User: The target is the bacterial sulfur relay protein DsrC.

Target sequence: MQIQSAIDLTTLDVDSEGYLTDATQWTPEIAREIARDAGIELTDKHVEVLQFLRERHFEGTPLTIRRVGKSGVVTIKEFYGLFPGGPLKVSSRIAGIPKPASCV

Starting nanobody, numbered sequentially along the chain: EVQLVESGGGLVQAGGSLRLSCAASGFTVSDGEMYWYRQAPGKQRVVVASITDSGITAYSNSVKGRFTISRDNAKNTVYLQMNSLKPEDTAVYYCARAWWSSGKPSTHWGQGTQVTVSS

Modelled complex:
């Protein structure tokens, strides 16, 4: 069986909203494919945000837009620019972590 | 040239322990995310454990509390300490390196090491 560089999203274990059901199965290649599906081409700054989110998730730190904006990784304005359409929801989906409990 | 060489696999009885090693060359193990995957017969390759460049670890639910990923930067080596082994842990274990360049991921795989857990 040939291993494809592009991941078929229909074979991933995602919920009905496209969030990965097991955050430990996430890989950078999966992140790129989810981002492409969301219309986002990842840059180094996107990757910095994704890594921040994943590290906070595995540490058990709750995420909010304000906490991301005060992280030193991105400002709130930059966060909205990188992940349009609800930046915490979009970025959490791409980072393969659970849907955020709050959009604030 | 990037190379990953796994070792430490073998046959072990249920309840036993093994320590897998992944010796890396061509890159520094702390410069990206390092993964242990496993592939059981007839199954897809899945992530078992990961460690980020800053040292944050993550584990699949099936191994959490039993397996520990670690790295020794001086030896450029990543380890998987596997305790309380069960027959369902039988698989080929792969070390993998993932890193980002200009927002694009790349992954390198080792050749794998067989772990067989007998009852």
């Amino acid at each position: 069986m040939q291993i494809q560089s592009a991941i078929d999203l229909t074979t991933l274990d995602v919920d009905s909203e496209g969030y990965l059901t097991d955050a430990t199965q996430w890989t950078p290649e999966i992140a790129r494919e989810i981002a492409r599906d969301a219309g986002i081409e990842l840059t180094d700054k996107h990757v910095e945000v994704l890594q921040f989110l994943r590290e906070r998730h595995f540490e058990g730190t709750p995420l909010t837009i304000r906490r991301v904006g005060k992280s030193g990784v991105v400002t709130i304005k930059e966060f909205y620019g990188l992940f349009p359409g609800g930046p915490l929801k979009v970025s959490s989906r791409i980072a393969g972590i659970p849907k955020p409990a709050s959009c604030v | 040239e990037v190379q990953l060489v796994e070792s430490g696999g073998g046959l072990v009885q249920a309840g036993g322990s093994l320590r897998l090693s992944c010796a890396a060359s061509g890159f520094t193990v702390s410069d990206g995310e390092m993964y242990w995957y496993r592939q059981a017969p007839g199954k897809q390759r899945v992530v078992v454990a990961s460690i980020t460049d800053s040292g944050i670890t993550a584990y699949s639910n099936s191994v959490k509390g039993r397996f520990t990923i670690s790295r020794d930067n001086a030896k450029n080596t990543v380890y998987l300490q596997m305790n309380s082994l069960k027959p369902e842990d039988t698989a080929v274990y792969y070390c993998a390196r993932a890193w980002w360049s200009s927002g694009k991921p790349s992954t390198h795989w080792g050749q794998g090491t067989q772990v067989t857990v007998s009852s």

Model: All structures and mutation effects here come from computational predictions, not measurements.

User: What does A58V do in the first trial?

Model: It makes a far better predicted binder and becomes the baseline. In CDR2, Ala58 rests against the target's Phe58. Valine keeps that contact and also reaches the target's Thr24, so its extra methyl groups probably fill space that alanine leaves open.

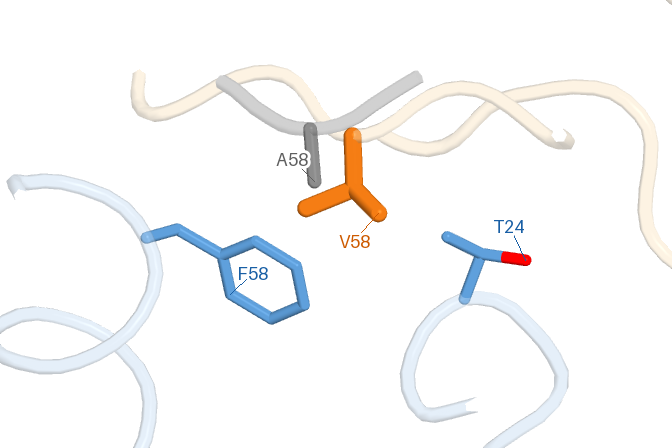
A58V beside target Thr24 and Phe58, with the old side chain gray, the new one orange and target residues blue. Throughout, dashed lines are the polar contacts of just the one model drawn; the description keeps to bonds found in a majority of the models.

User: What about P105Q in CDR3?

Model: This is a far poorer predicted binder, so proline stays. Pro105 lies against the target's Pro28, Glu29 and Arg32, whereas the glutamine variant cannot be placed reliably. The ring may supply both a compact contact surface and a restraint on the loop.

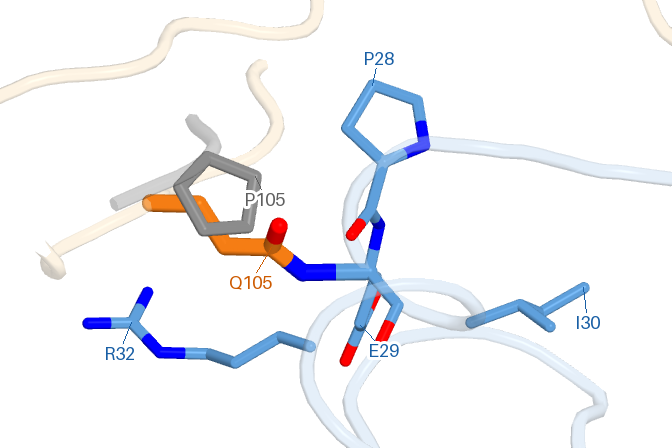
P105Q with target Pro28, Glu29, Ile30 and Arg32.

User: How does E33K in CDR1 fare?

Model: It gives a poorer predicted binder and is dropped. Glu33 only grazes the target's Trp26. Lysine brings a positive charge near the target's Arg54, and repulsion between them is a plausible cause.

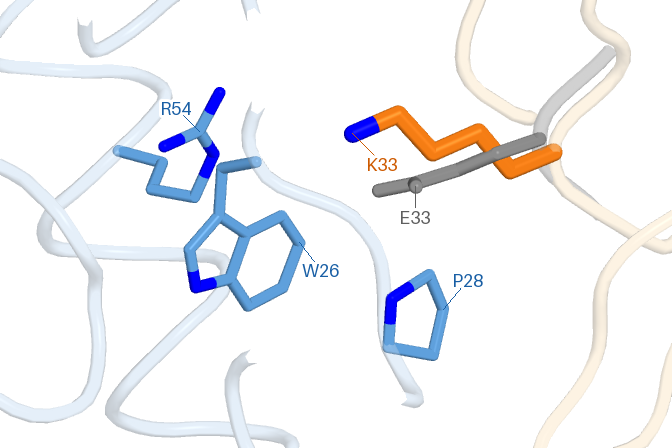
E33K with target Trp26, Pro28 and Arg54.

User: And Y35L, in the same loop?

Model: The result is a much poorer predicted binder, and the baseline stands. In the baseline, Tyr35 makes only light contact with the target's Trp26, Thr27 and Pro28, yet with leucine no dependable arrangement of the complex emerges. Such faint contacts do not readily explain so large a loss.

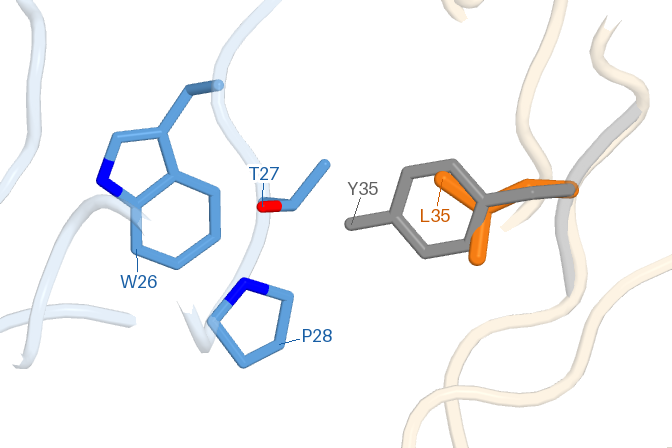
Y35L laid onto the earlier design's pose, with target Trp26, Thr27 and Pro28.

User: What happens with I56G in CDR2?

Model: The nanobody becomes a far poorer predicted binder, so isoleucine is retained. Ile56 sits against the target's Glu55 and Glu59, and without it the docking is uncertain. Glycine removes that packing surface and may also loosen the loop.

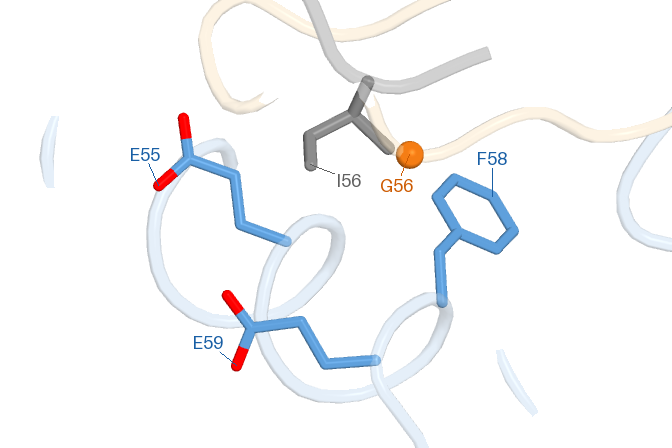
I56G with target Glu55, Phe58 and Glu59.

User: How does Y35I compare with the baseline?

Model: It is a far poorer predicted binder and is discarded. Tyrosine's glancing contacts with the target's Trp26, Thr27 and Pro28 again give way to an uncertain placement. With both leucine and isoleucine failing, hydrophobicity alone seems insufficient, and the ring, its reach or its hydroxyl may matter.

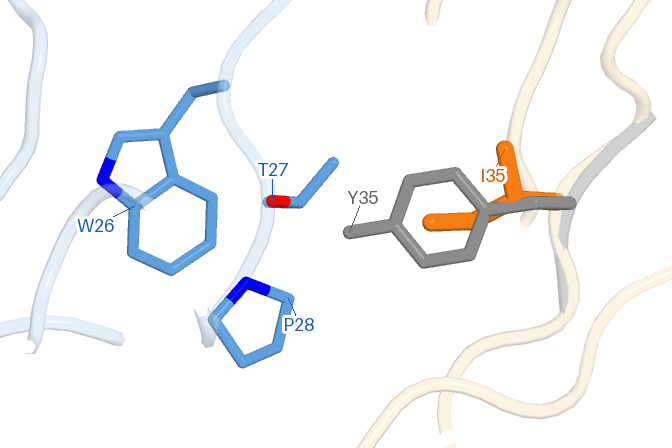
Y35I laid onto the earlier design's pose, with target Trp26, Thr27 and Pro28.

User: What does E33Y do?

Model: Predicted binding is about the same, so the baseline keeps Glu33. Where glutamate brushes the target's Trp26, tyrosine packs against both Trp26 and Pro28, and the binder's Tyr35 gains a hydrogen bond to the Trp26 backbone. The ring fits, but the added contacts bring no clear benefit.

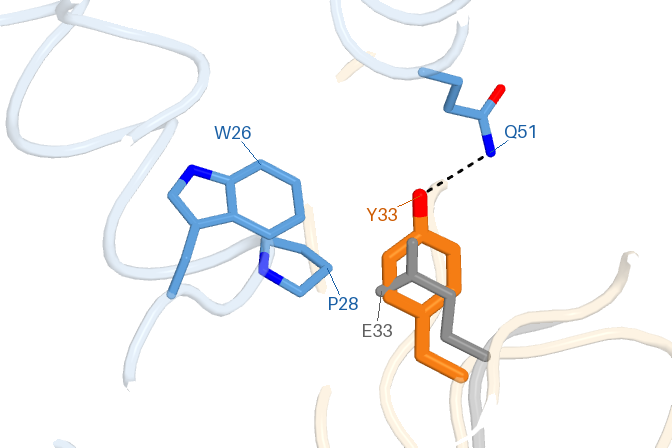
E33Y with target Trp26, Pro28 and Gln51.

User: And S106I in CDR3?

Model: This is neither a better nor a poorer predicted binder, and it is not carried forward. Ser106 skims the target's Glu29, while isoleucine makes no consistent contact. Neither side chain appears to contribute much to the interface.

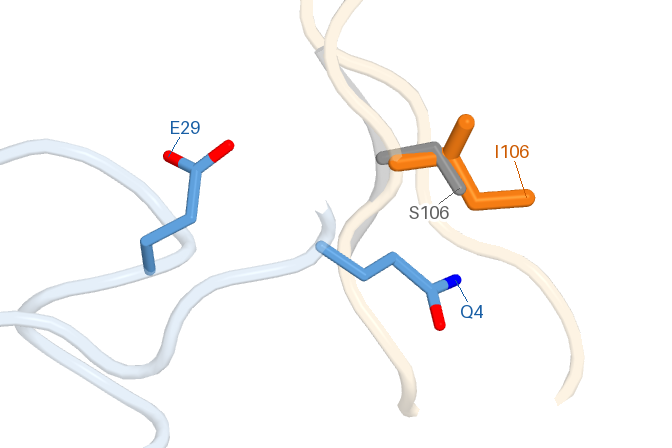
S106I with target Gln4 and Glu29.

User: What comes of G103S, also in CDR3?

Model: A far poorer predicted binder results, so glycine stays. Gly103 hydrogen-bonds through its backbone to the target's Asp44, but serine holds no lasting contact. The binder's Trp100 also trades target Leu42 for Gln51, and its Pro105 leaves target Pro28 and Glu29, although its Thr107 gains a backbone hydrogen bond with Glu29. These scattered changes suggest that the loop needs a shape glycine adopts most easily.

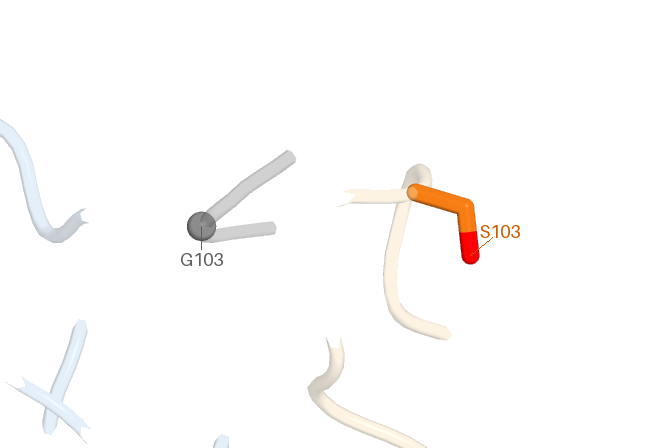
G103S, with the old binder laid onto the new pose.

User: How about I56P?

Model: Proline makes a much poorer predicted binder and is rejected. Isoleucine's packing against the target's Glu55 and Glu59 gives way to a complex with no trustworthy geometry. Since flexible glycine and rigid proline both fail, the position may need isoleucine's bulk, its ordinary backbone, or both.

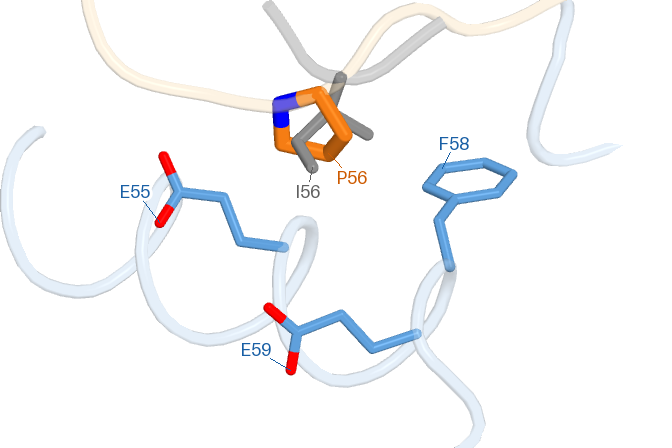
I56P with target Glu55, Phe58 and Glu59.

User: What is the effect of W99Y in CDR3?

Model: The variant is a better predicted binder and becomes the baseline, with Tyr99 joining Val58. Neither tryptophan nor tyrosine makes consistent contact with the target, so the contacts do not explain the gain. An indirect effect on the loop's shape is possible.

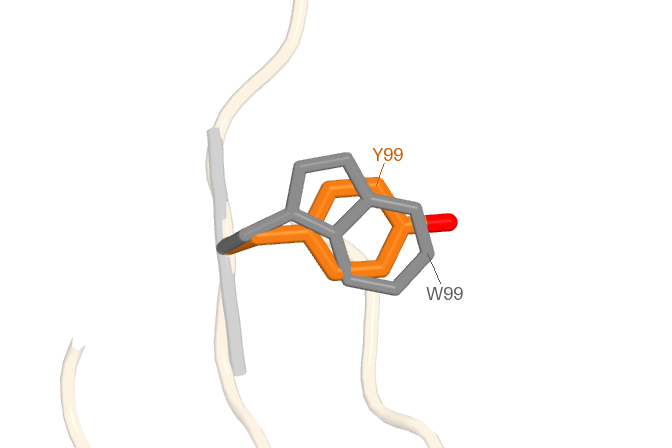
Close-up of W99Y.

User: What if a trial combines E33Y, W100F and S106F?

Model: Together they give a better predicted binder, and all three enter the baseline. The binder's Tyr33 packs against target Trp26, where glutamate only grazes Trp26 and Pro28. In CDR3, Phe100 keeps tryptophan's contacts with target Trp26, Pro28 and Val47, and exchanges Leu42 for Ala31. Phe106 gives up serine's faint contact with target Glu29 and finds no regular partner.

Elsewhere, the binder's Tyr35 gains a hydrogen bond to the target's Trp26 backbone and packing against Thr27, while its Asp53 hydrogen-bonds to target Gln51. Its Ile56 loses target Glu59, and its Lys104 is no longer near the like charge of target Arg32. This trial alone cannot credit any one mutation.

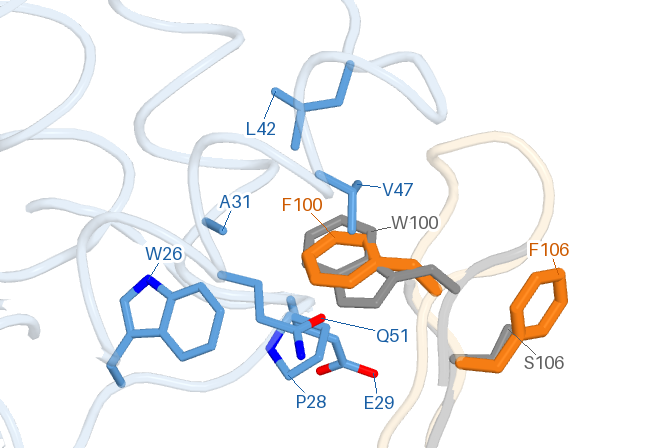
W100F and S106F with target Trp26, Pro28, Glu29, Ala31, Leu42, Val47 and Gln51.

User: What does the reversal F100W show on its own?

Model: Restoring tryptophan makes a poorer predicted binder, so Phe100 stays. Tryptophan touches the same target residues, Trp26, Pro28, Ala31 and Val47, and adds Leu42. Meanwhile, the target's Gln51 switches its hydrogen bond from the binder's Asp53 to Tyr33. This isolates a benefit of phenylalanine in this background, perhaps because the smaller ring fits the patch more comfortably.

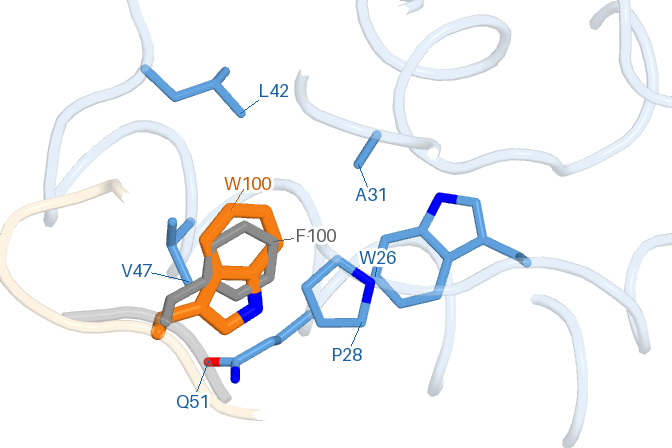
F100W with target Trp26, Pro28, Ala31, Leu42, Val47 and Gln51.

User: How does G103L turn out?

Model: It is a far poorer predicted binder, leaving the baseline unchanged. The backbone bond to target Asp44 disappears, leucine finds no stable contact, and the nanobody shifts. Its Ser54 loses a hydrogen bond to target Glu55, and its Pro105 comes off target Pro28.

The binder's Tyr35, Tyr37 and Phe106 pick up target Pro28, Ala6 and Ile3 respectively, and its Asp53 moves away from the like charge of Glu55, but this does not compensate. As with serine, adding a side chain probably distorts the loop.

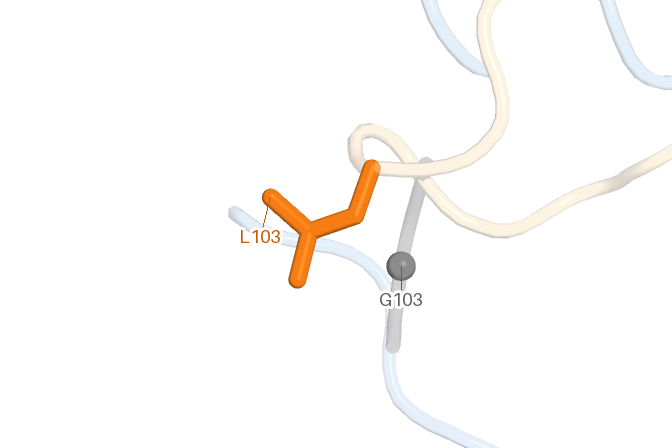
G103L, with the old binder laid onto the new pose.

User: And T107Y in CDR3?

Model: That mutation yields a much poorer predicted binder and is set aside. Thr107 hydrogen-bonds to the target's Glu29. Tyrosine bonds to target Thr27 instead and lies against both Thr27 and Glu29. The short polar link to Glu29 may be worth more than the added packing, or the ring may be too bulky here.

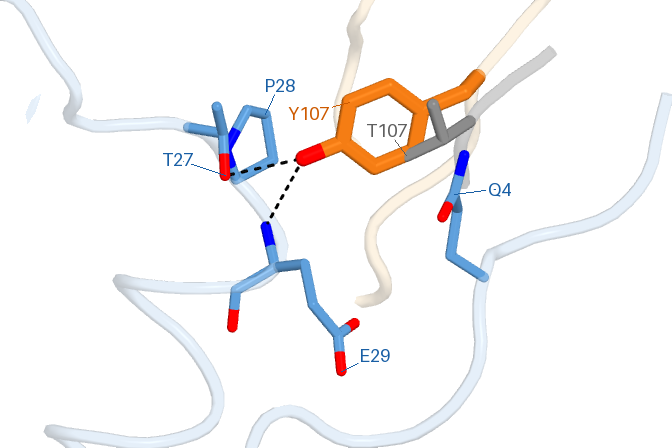
T107Y with target Gln4, Thr27, Pro28 and Glu29.

User: What about F100H?

Model: With histidine the design is a far poorer predicted binder, so phenylalanine remains. Phe100 nestles among the target's Trp26, Pro28, Ala31 and Val47, while the variant has no convincing docked position. Histidine's smaller, more polar ring is probably a poor match for this hydrophobic patch.

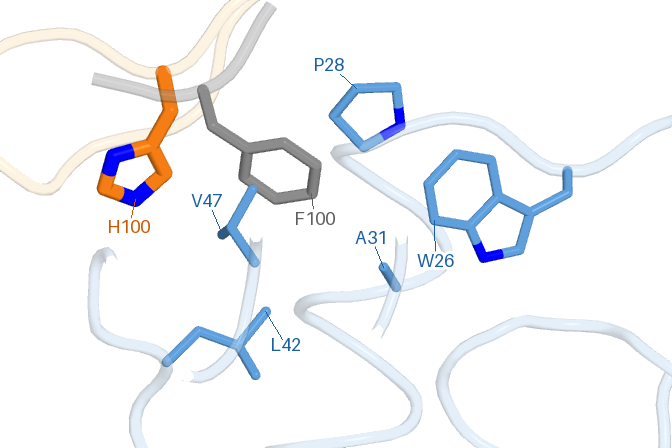
F100H laid onto the earlier design's pose, with target Trp26, Pro28, Ala31, Leu42 and Val47.

User: How does S102R in CDR3 fare?

Model: It is about as good a predicted binder as the baseline, which keeps serine. Both residues hydrogen-bond through the backbone to the target's Asp44, and arginine adds no salt bridge. A contact made by the main chain plausibly explains why such different side chains are tolerated.

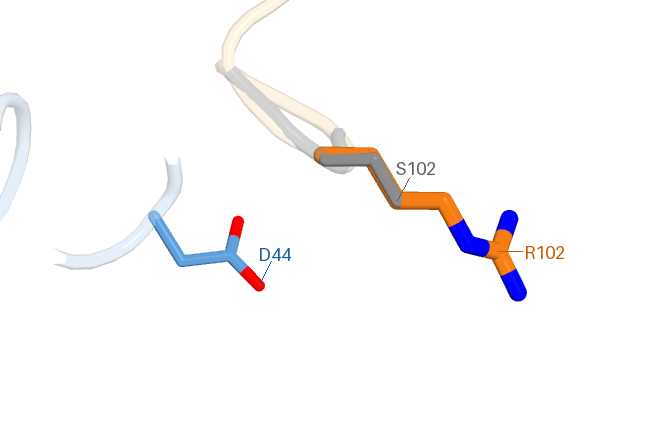
S102R with target Asp44.

User: What does G103M do?

Model: Methionine produces a far poorer predicted binder and is not kept. The backbone bond to target Asp44 is replaced by a slight touch on target Arg32, and the nanobody moves. Target Pro28 loses the binder's Pro105 and gains its Tyr35, while the binder's Asp53 draws away from target Glu55. Small polar, branched and flexible side chains all fail here, which points to a need for glycine itself.

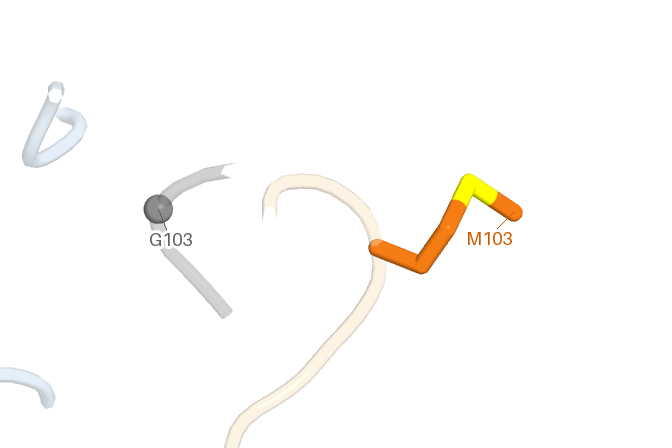
G103M, with the old binder laid onto the new pose.

User: And P105E?

Model: It is a much poorer predicted binder, so the baseline holds. Glutamate keeps proline's contacts with the target's Pro28, Glu29 and Arg32 and adds a salt bridge to Arg32, so the contacts do not account for the loss. Taken with the glutamine result, this suggests that proline's ring and backbone restraint matter more than a charge pair.

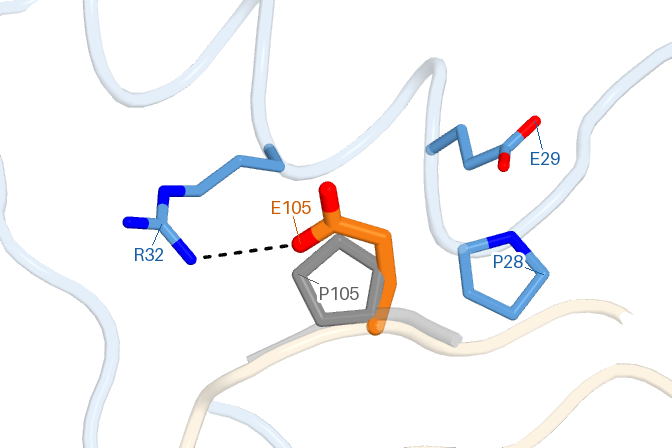
P105E with target Pro28, Glu29 and Arg32.

User: Which design is best overall?

Model: The one carrying E33Y, A58V, W99Y, W100F and S106F. It is a far better predicted binder than the starting nanobody, and its interface is modelled with confidence.

Final sequence: EVQLVESGGGLVQAGGSLRLSCAASGFTVSDGYMYWYRQAPGKQRVVVASITDSGITVYSNSVKGRFTISRDNAKNTVYLQMNSLKPEDTAVYYCARAYFSSGKPFTHWGQGTQVTVSS

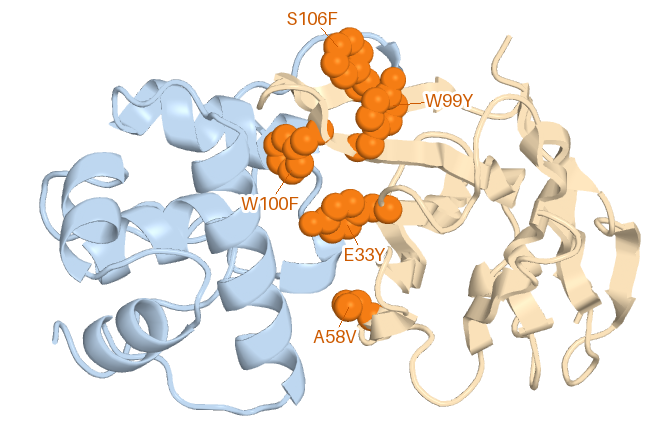
The final complex, with the target pale blue, the binder pale orange and side chains that differ from the start as orange spheres.

User: What does this target want from a binder?

Model: The predictions favor a nonpolar aromatic ring at binder position 100, set against the target's Trp26, Pro28, Ala31 and Val47, with phenylalanine ahead of tryptophan and far ahead of histidine. Around it, CDR3 does best with Gly103 bonding through its backbone to target Asp44, Pro105 resting on target Pro28, Glu29 and Arg32, and Thr107 hydrogen-bonding to Glu29. Tyrosine is preferred to tryptophan at binder position 99, despite having no consistent contact.

In CDR2, the predictions favor branched hydrophobic side chains, with Ile56 against target Glu55 and Val58 against target Thr24 and Phe58. In CDR1, they favor Tyr35 beside target Trp26 and Thr27. Binder positions 102 and 106 look more permissive, and position 33 accepts glutamate or tyrosine.

The binder changes they disfavor are lysine at 33, leucine or isoleucine at 35, glycine or proline at 56, a side chain at 103, glutamine or glutamate at 105, and tyrosine at 107. Extra contacts alone do not ensure better predicted binding, and preserving the shape of CDR3 appears to matter more.